# Side-chain swaps in a minibinder against aldose 1-epimerase

The target was aldose 1-epimerase from Lactobacillaceae.

Target sequence: MRTLETDFGQYKKQRVVKYTLENQSGTRISVLNFAGIWQEFSVLEKGQRRQLLLQGDRIKDYINNDLYLNRVIARTAGRIDQARFVLKQKLIQTLPNEEANSLHGGPKGFAQQFFNVTVNQEQGQIILKKTLSETDDSFPGTLELTVSYTLTENNQVIVSFLGRQSKADGVFNPTLHAYFNLGQSDDILDHSLLINSQKHLQLNAAKIPTGRLVDNQGPFDLAQHPNLKAPLARLKKTSKEQGFDDVFVINCPHTGPIARLKDLNSNYELTITSDRNALVVYTANQMASNLHLNHSAKPWSAVALEAQTLPNSENLTSLGNVTLLKDSYRKESISYQFLRG

Starting binder sequence: GDGENMARLRRLGDRFIARAEKDAKYEQRGDGFSDAEEDELVEDLVALAEVRFKRLARRRGFTDDQIDRAAAAFKRAFRRMARRYVRERRRRRQ

The two are predicted to dock like this:
Amino acid sequence: MRTLETDFGQYKKQRVVKYTLENQSGTRISVLNFAGIWQEFSVLEKGQRRQLLLQGDRIKDYINNDLYLNRVIARTAGRIDQARFVLKQKLIQTLPNEEANSLHGGPKGFAQQFFNVTVNQEQGQIILKKTLSETDDSFPGTLELTVSYTLTENNQVIVSFLGRQSKADGVFNPTLHAYFNLGQSDDILDHSLLINSQKHLQLNAAKIPTGRLVDNQGPFDLAQHPNLKAPLARLKKTSKEQGFDDVFVINCPHTGPIARLKDLNSNYELTITSDRNALVVYTANQMASNLHLNHSAKPWSAVALEAQTLPNSENLTSLGNVTLLKDSYRKESISYQFLRG
Amino acid sequence: GDGENMARLRRLGDRFIARAEKDAKYEQRGDGFSDAEEDELVEDLVALAEVRFKRLARRRGFTDDQIDRAAAAFKRAFRRMARRYVRERRRRRQ
């Protein structure tokens, strides 16, 4: 396992540092100390480097957009209705950042933070730590978050989230907002996507889960489509989001991967494994025209695949349990396996 | 009619800009942007705002045609606000 540490610019008067691991097959991951951004996931193909992520080369390419591009998300992923919820009979009010709602940990959450980083070369790990108190991000209690990126010799990336809670009971529903494009085209139309799911969440106009589940039909019945071309063309005509921005409910019980993304031109495949009950799918439906990324900044240039517990479980507790008790910890993991199909 | 819908969309855009200006002034920490050249920073802000405005307008039921027709006026108004913000930030640093 090779390691490298390089400069990636400056943000808020702090140096942004890129930490790289490379295994013996030449597979590489890079992570930034800002927001734990997964800046690189690449493989060697006949001496040529192939990126698997939607990628920017400058810190501003990650800051000057609302994509949460490849960021670590905590304390909670997704939207909390009116930025408030009841926890143990106490009303909790957090800071909103999307009209009246809290999105992806709010305006001061972990997605906006610099982490302290340690590299363990022998175990192939980049370890990021950050602690936020209630006065830091408006969420209850103090959360010490440890995020570990592990690269294996068989081209698996394991991302773990360890949350230690103190001072008060809190909530914990972390994810990684990673955007994938496994191919060389500027869009994902020639990708196939399979998800171990029969239903998705109904969302209201503000994209808040209503608590109801909808059967996966038409464009959502992904197993009936050889690639994403027809589903996305249908959603462009029939949905306000003009693509996927939806929460798939993972079948329970399940074994094996929860999702399989494949570029049909190269046969590159990525499988995702998670023990949690949701996969958020966002097909980059709206992109700012000034973004400088490795693919043209346009609709459907990548797909975000965010394994997590169903969002708004803080308010709709039948969807999932995101409670993290005072003086306890929770560990969540997402595994990404690259395969040359 | 369509004229009424375009007037509603203009008012939605004006409210969006007013809220963005208030949030930036209130925060006093709107330094989520680099210290790059003023024009580049302003255009980055405009590009992001346009995406957010279009998403909001689409959620409120406006058609893509209506949104596209409003986009130029929205960008001009937002750009004026953004230039004011960037100029004030630079003066405070001097």

All structures and changes in binding described here came from prediction, and none was measured.

1. The first mutant carried D31N in helix 2 and R59S in helix 3 of the binder. The starting design, which served as the first reference, could not be placed reliably on the target, so neither old residue had known partners. The mutant ranked lower and was dropped. Each swap replaced a charged side chain with a neutral polar one, but the binding position remained uncertain and no contacts explained the result.

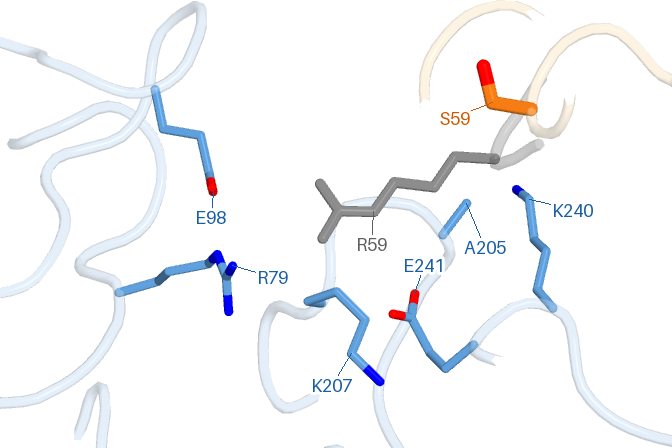
The R59S swap, with the old side chain in gray, the new one in orange and target residues, including E98, K207, K240 and E241, in blue. The close-ups each come from a single predicted structure, whose polar contacts are dashed; the text goes by what most predictions agree on, which may be fewer bonds.

2. E40W and E43N replaced two glutamates in binder helix 3, neither with an established contact, by a bulky aromatic and a small amide. Predicted affinity fell relative to the starting design. This mutant also lacked a dependable placement, so the effect of losing two negative charges could not be tied to any target residue.

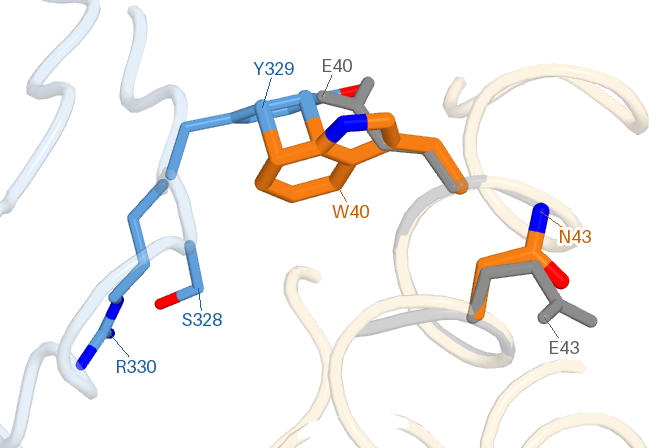
E40W and E43N with target S328, Y329 and R330, the old binder overlaid on the new pose.

3. E40L put a leucine in helix 3, and G61A added a methyl group in the loop after it. What the old residues touched was unknown. By the model, the mutant was less likely to bind than the starting design. No trustworthy interface emerged to show which swap was responsible.

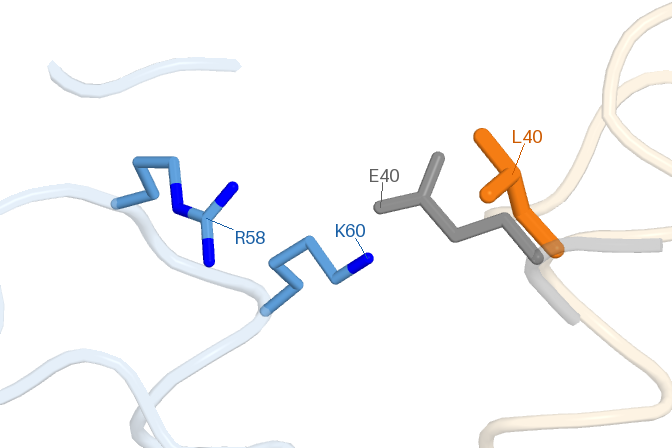
E40L shown with target R58 and K60.

4. In helix 3, L48T exchanged a leucine for a smaller polar residue, while R55L made a charged position hydrophobic. Neither old side chain had an assigned partner. The mutant ranked below the starting design, and its position on the target was too uncertain to suggest why.

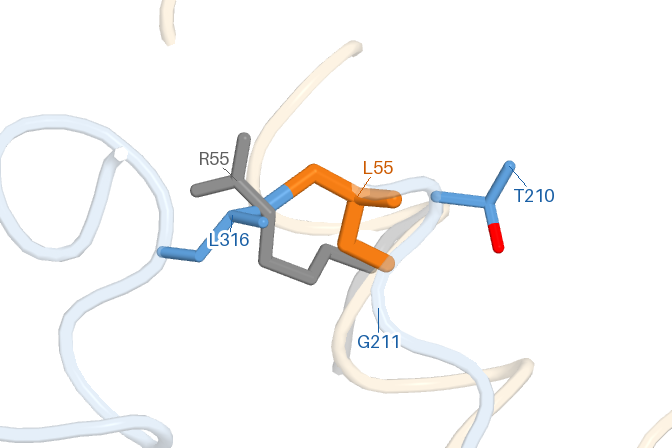
R55L with target T210, G211 and L316, the old binder superimposed on the new pose.

5. D44T and L48V introduced two beta-branched residues into helix 3, again at positions without known contacts. The modelled interaction got weaker, and the starting design remained the reference. There was still no reliable complex to inspect. Threonine and valine are generally modest helix formers, which may have contributed.

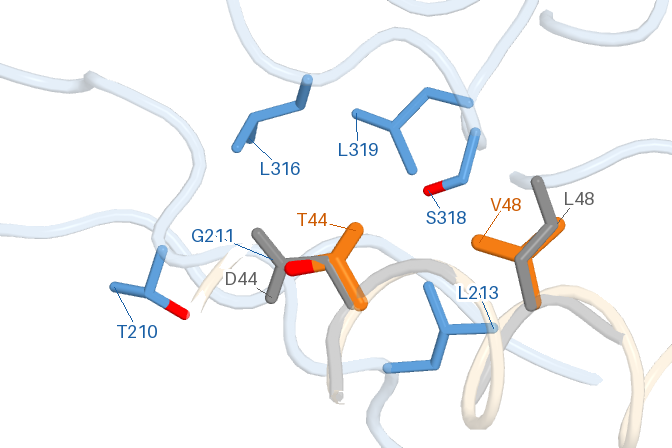
D44T and L48V with target residues including L213, L316 and L319, the old binder laid over the new pose.

6. R11A in helix 1 and R29M in helix 2 removed two arginines whose contacts were undefined. Predicted affinity rose sharply, and this mutant became the reference. The binder now had a defined site, where its M29 rested against target N64 while its A11 made no lasting contact. Binder helix 3 met target N64, N65, D66 and N290. A flexible, uncharged methionine plausibly fitted beside N64 better than arginine, which is costly to withdraw from water. The swaps came together, however, so neither could be credited alone.

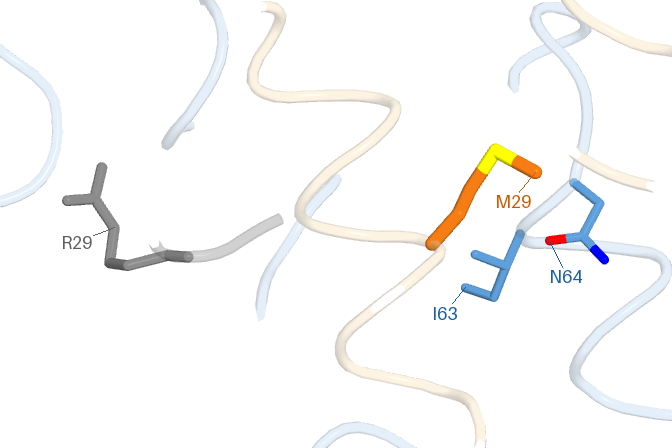
R29M with target I63 and N64, the old binder overlaid on the new pose.

7. This mutant combined R19A, F33Y and D44Y. In the reference, R19 in binder helix 1 grazed target E99, loop residue F33 lay against target K60 and N64, and D44 in helix 3 hydrogen-bonded to target N64 and N290. The mutant ranked far lower and was set aside. It could no longer be placed with confidence. Tyrosine at position 44 was probably too large to reproduce the short aspartate's bridge between two asparagines, although the added hydroxyl at position 33 or the loss of R19 may also have mattered.

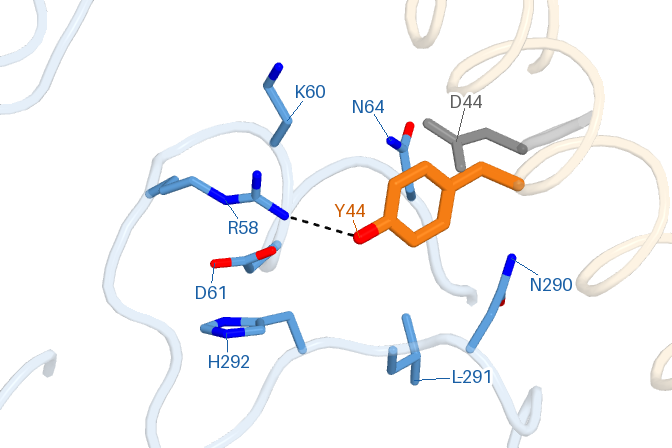
D44Y among target residues including K60, D61, N64 and N290.

8. A47R, L48Q and R55E all lay in helix 3. Binder A47 had touched target N290, L48 had sat against target N65, and R55 had formed a salt bridge with target D66. The modelled interaction became much weaker, leaving mutant 6 as the reference. No dependable binding position survived. The charge reversal at 55 would have set a glutamate opposite an aspartate, while the other swaps put polar groups where nonpolar side chains had fitted. Any of these could have contributed.

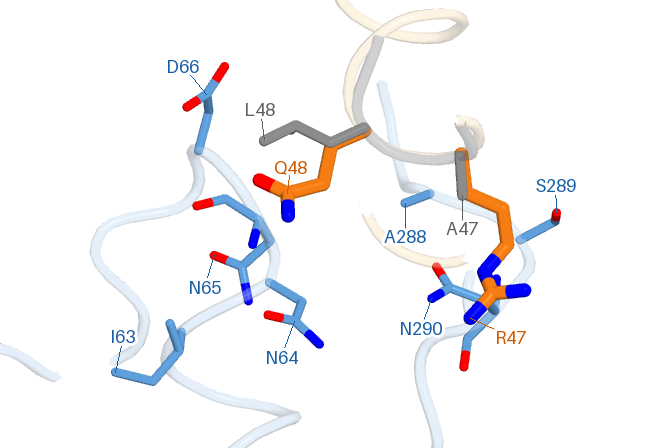
L48Q and A47R with target residues including N65, D66 and N290, the mutant laid onto the earlier design's pose.

9. R55S and R60K altered two arginines in helix 3, the first paired with target D66 and the second only brushing target E99. The model rated this mutant far less likely to bind, and it was not kept. Its placement was unreliable. Serine has neither the charge nor the reach for the salt bridge to D66, so R55S seemed a likelier cause than the conservative R60K, though the two were not tested separately.

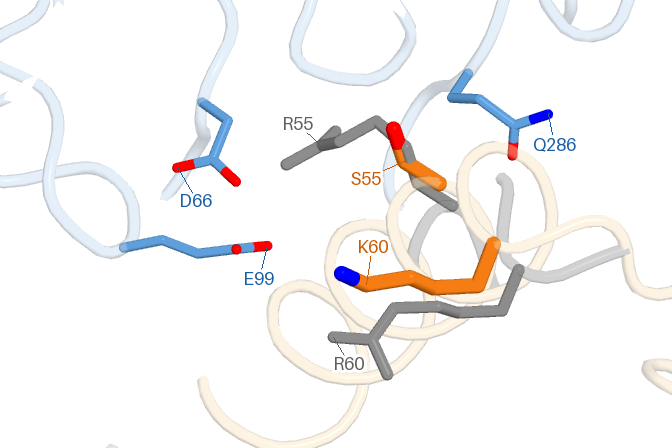
R55S and R60K with target D66, E99 and Q286.

10. F33I in the loop was combined with L48N and R58Y in helix 3. Binder F33 had contacted target K60 and N64, L48 had met target N65, and R58 had lain along target Q242. Predicted affinity dropped steeply, so the reference stayed the same. The mutant had no well-defined position on the target. Changing the shape or polarity of three separate contacts at once probably removed too much of the fit, but their shares of the loss were unknown.

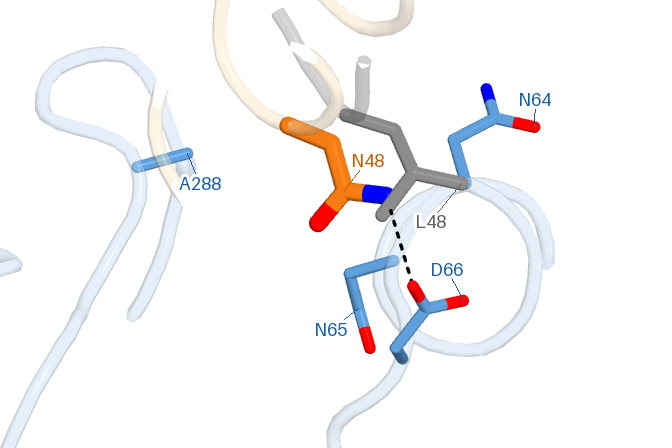
L48N shown with target N64, N65, D66 and A288.

11. K25M, F33I and L48F came next. K25 in binder helix 2 had hydrogen-bonded to the backbone of target I63 and N65, while lying near the similarly charged target R71. Binder F33 had leaned on target K60 and N64, and L48 on target N65. The mutant ranked far below the reference and was discarded. Neither M25 nor I33 held a steady contact, whereas F48 spread across target N64, N65 and D66. Elsewhere, binder R59 gained a salt bridge with target E98, and binder R93 approached the like charge of target K13. Methionine cannot donate lysine's hydrogen bonds and isoleucine lacks phenylalanine's broad ring, and these losses apparently outweighed any benefit from the new contacts.

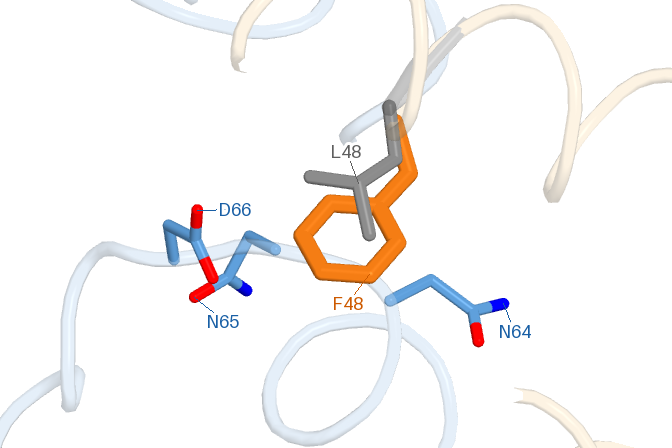
L48F beside target N64, N65 and D66.

12. A7R and R15S in helix 1 were joined by S34P in the loop before helix 3. None of the old residues had touched the target consistently. The modelled interaction got stronger, and all three swaps were carried into a new reference. Binder P34 now sat against target K13, while R7 and S15 made no stable contact. Nearby, binder G32 gained a backbone-to-backbone hydrogen bond with target K12, and binder F33 reached target Y11 and I59. In exchange, binder Q28 lost a backbone hydrogen bond to target Y11, and binder D31 eased away from target K12. Proline restricts the backbone and may have held the loop in a shape that suited this patch, although an indirect effect of the helix 1 swaps was not excluded.

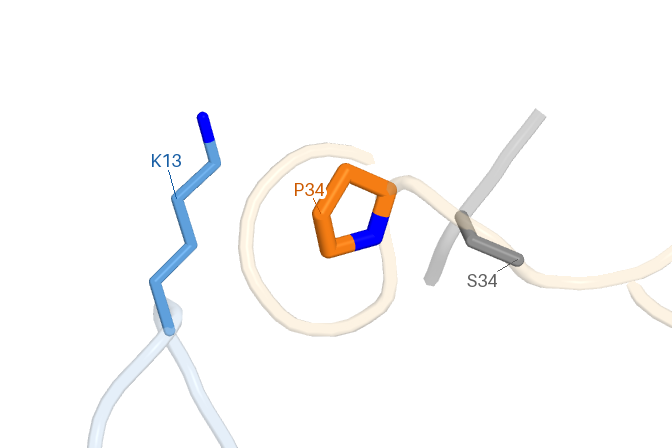
S34P beside target K13.

13. D31F and A47R enlarged one side chain each in helices 2 and 3. Binder D31 had only skimmed target K12, and A47 had been tucked against target N290. Binding became much less likely, by the model, and mutant 12 remained the reference. The complex could not be modelled reliably. As in mutant 8, arginine may have been too large for the space at position 47, but both times it came with other swaps.

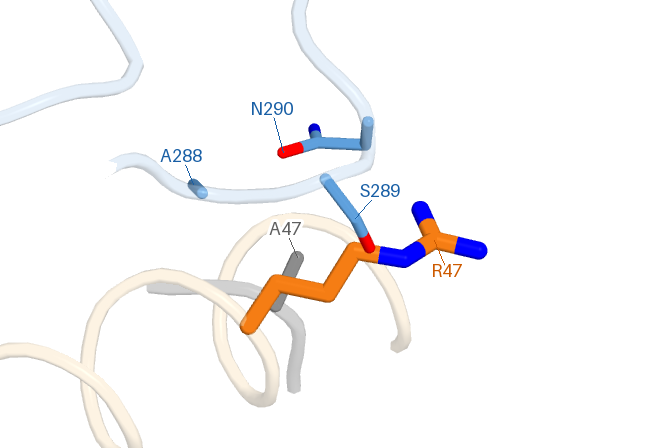
A47R with target A288, S289 and N290.

14. A11R and M29R restored two arginines of the starting design. Binder A11 had no regular partner, while M29 had rested on target N64. Predicted affinity fell a long way, and the swaps were rejected. Neither arginine kept a contact, the binder shifted, and its K25 lost the hydrogen bonds to target I63 and N65. Binder R52 met target D66, and binder R59 and R60 formed salt bridges with target D245 and E99, respectively, but these did not compensate. The result mirrored mutant 6 and suggested that M29 helped seat helix 2, though position 11 had again changed with it.

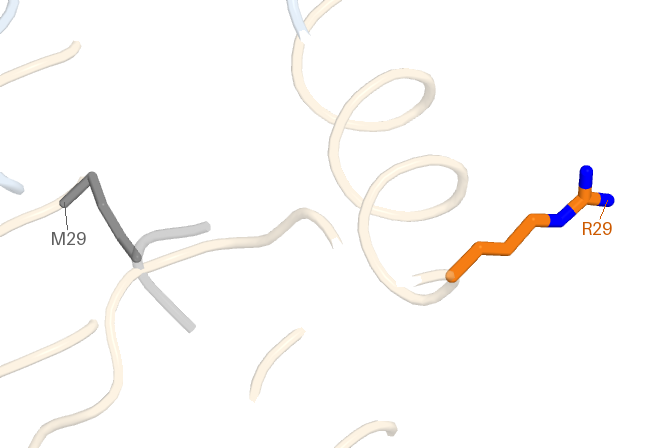
M29R with the old binder overlaid on the new pose and no target residue near enough to draw.

15. G30I in helix 2 and L45M in helix 3 changed two binder residues that had no persistent contact with the target. The mutant ranked higher and became the reference. Neither new side chain engaged the target steadily, so contacts did not explain the gain. Replacing a helical glycine may have steadied helix 2, or the swaps may have improved the binder's internal packing.

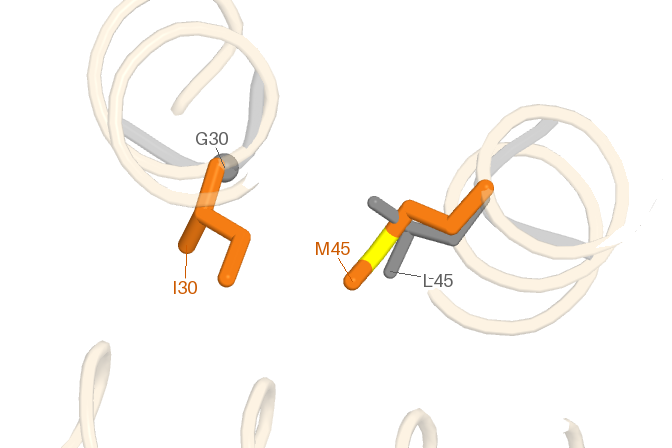
G30I and L45M, with no target residue close enough to show.

Mutant 15 was the best design overall, ranking far above the start with a confidently predicted interface. It carried A7R, R11A, R15S, R29M, G30I, S34P and L45M.

Final binder sequence: GDGENMRRLRALGDSFIARAEKDAKYEQMIDGFPDAEEDELVEDMVALAEVRFKRLARRRGFTDDQIDRAAAAFKRAFRRMARRYVRERRRRRQ

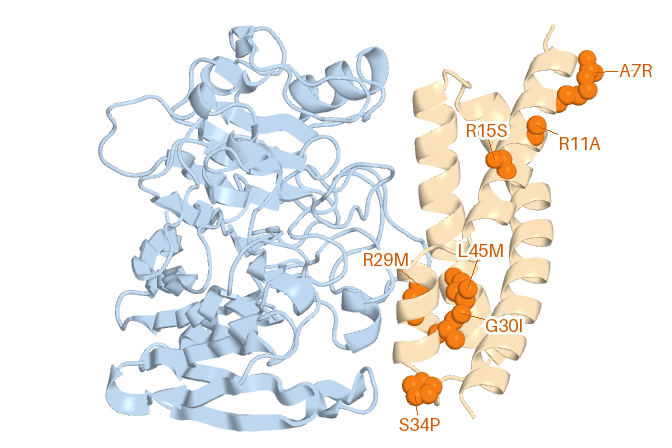
The whole final complex, with the target in pale blue, the binder in pale orange and side chains that differ from the start as orange spheres.

The predictions favored a binder whose helix 2 offered a lysine at 25 to the backbone of target I63 and N65, and an uncharged methionine at 29 to target N64. Just beyond, they favored a backbone hydrogen bond from binder G32 to target K12, a phenylalanine at 33 against target Y11, I59, K60 and I63, and a proline at 34 against target K13.

Along binder helix 3, the favored pattern ran from acidic through nonpolar to basic. E40 and D44 paired with target K60, and D44 also hydrogen-bonded to target N64 and N290. A47, L48 and V51 fitted against target N290, N65 and A288, respectively. R52 and R55 formed salt bridges with target D66, as R59 did with target E241, while R58 and helix 4 residue D64 met target Q242. Several of these contacts were never probed in this pose.

The predictions disfavored mutants that restored arginines at binder positions 11 and 29, put bulky residues at 44 or 47, removed the positive charge at 25 or 55, or replaced F33 or L48, even when new salt bridges appeared elsewhere. Because every mutant carried several swaps, each of these single-position preferences remained an inference.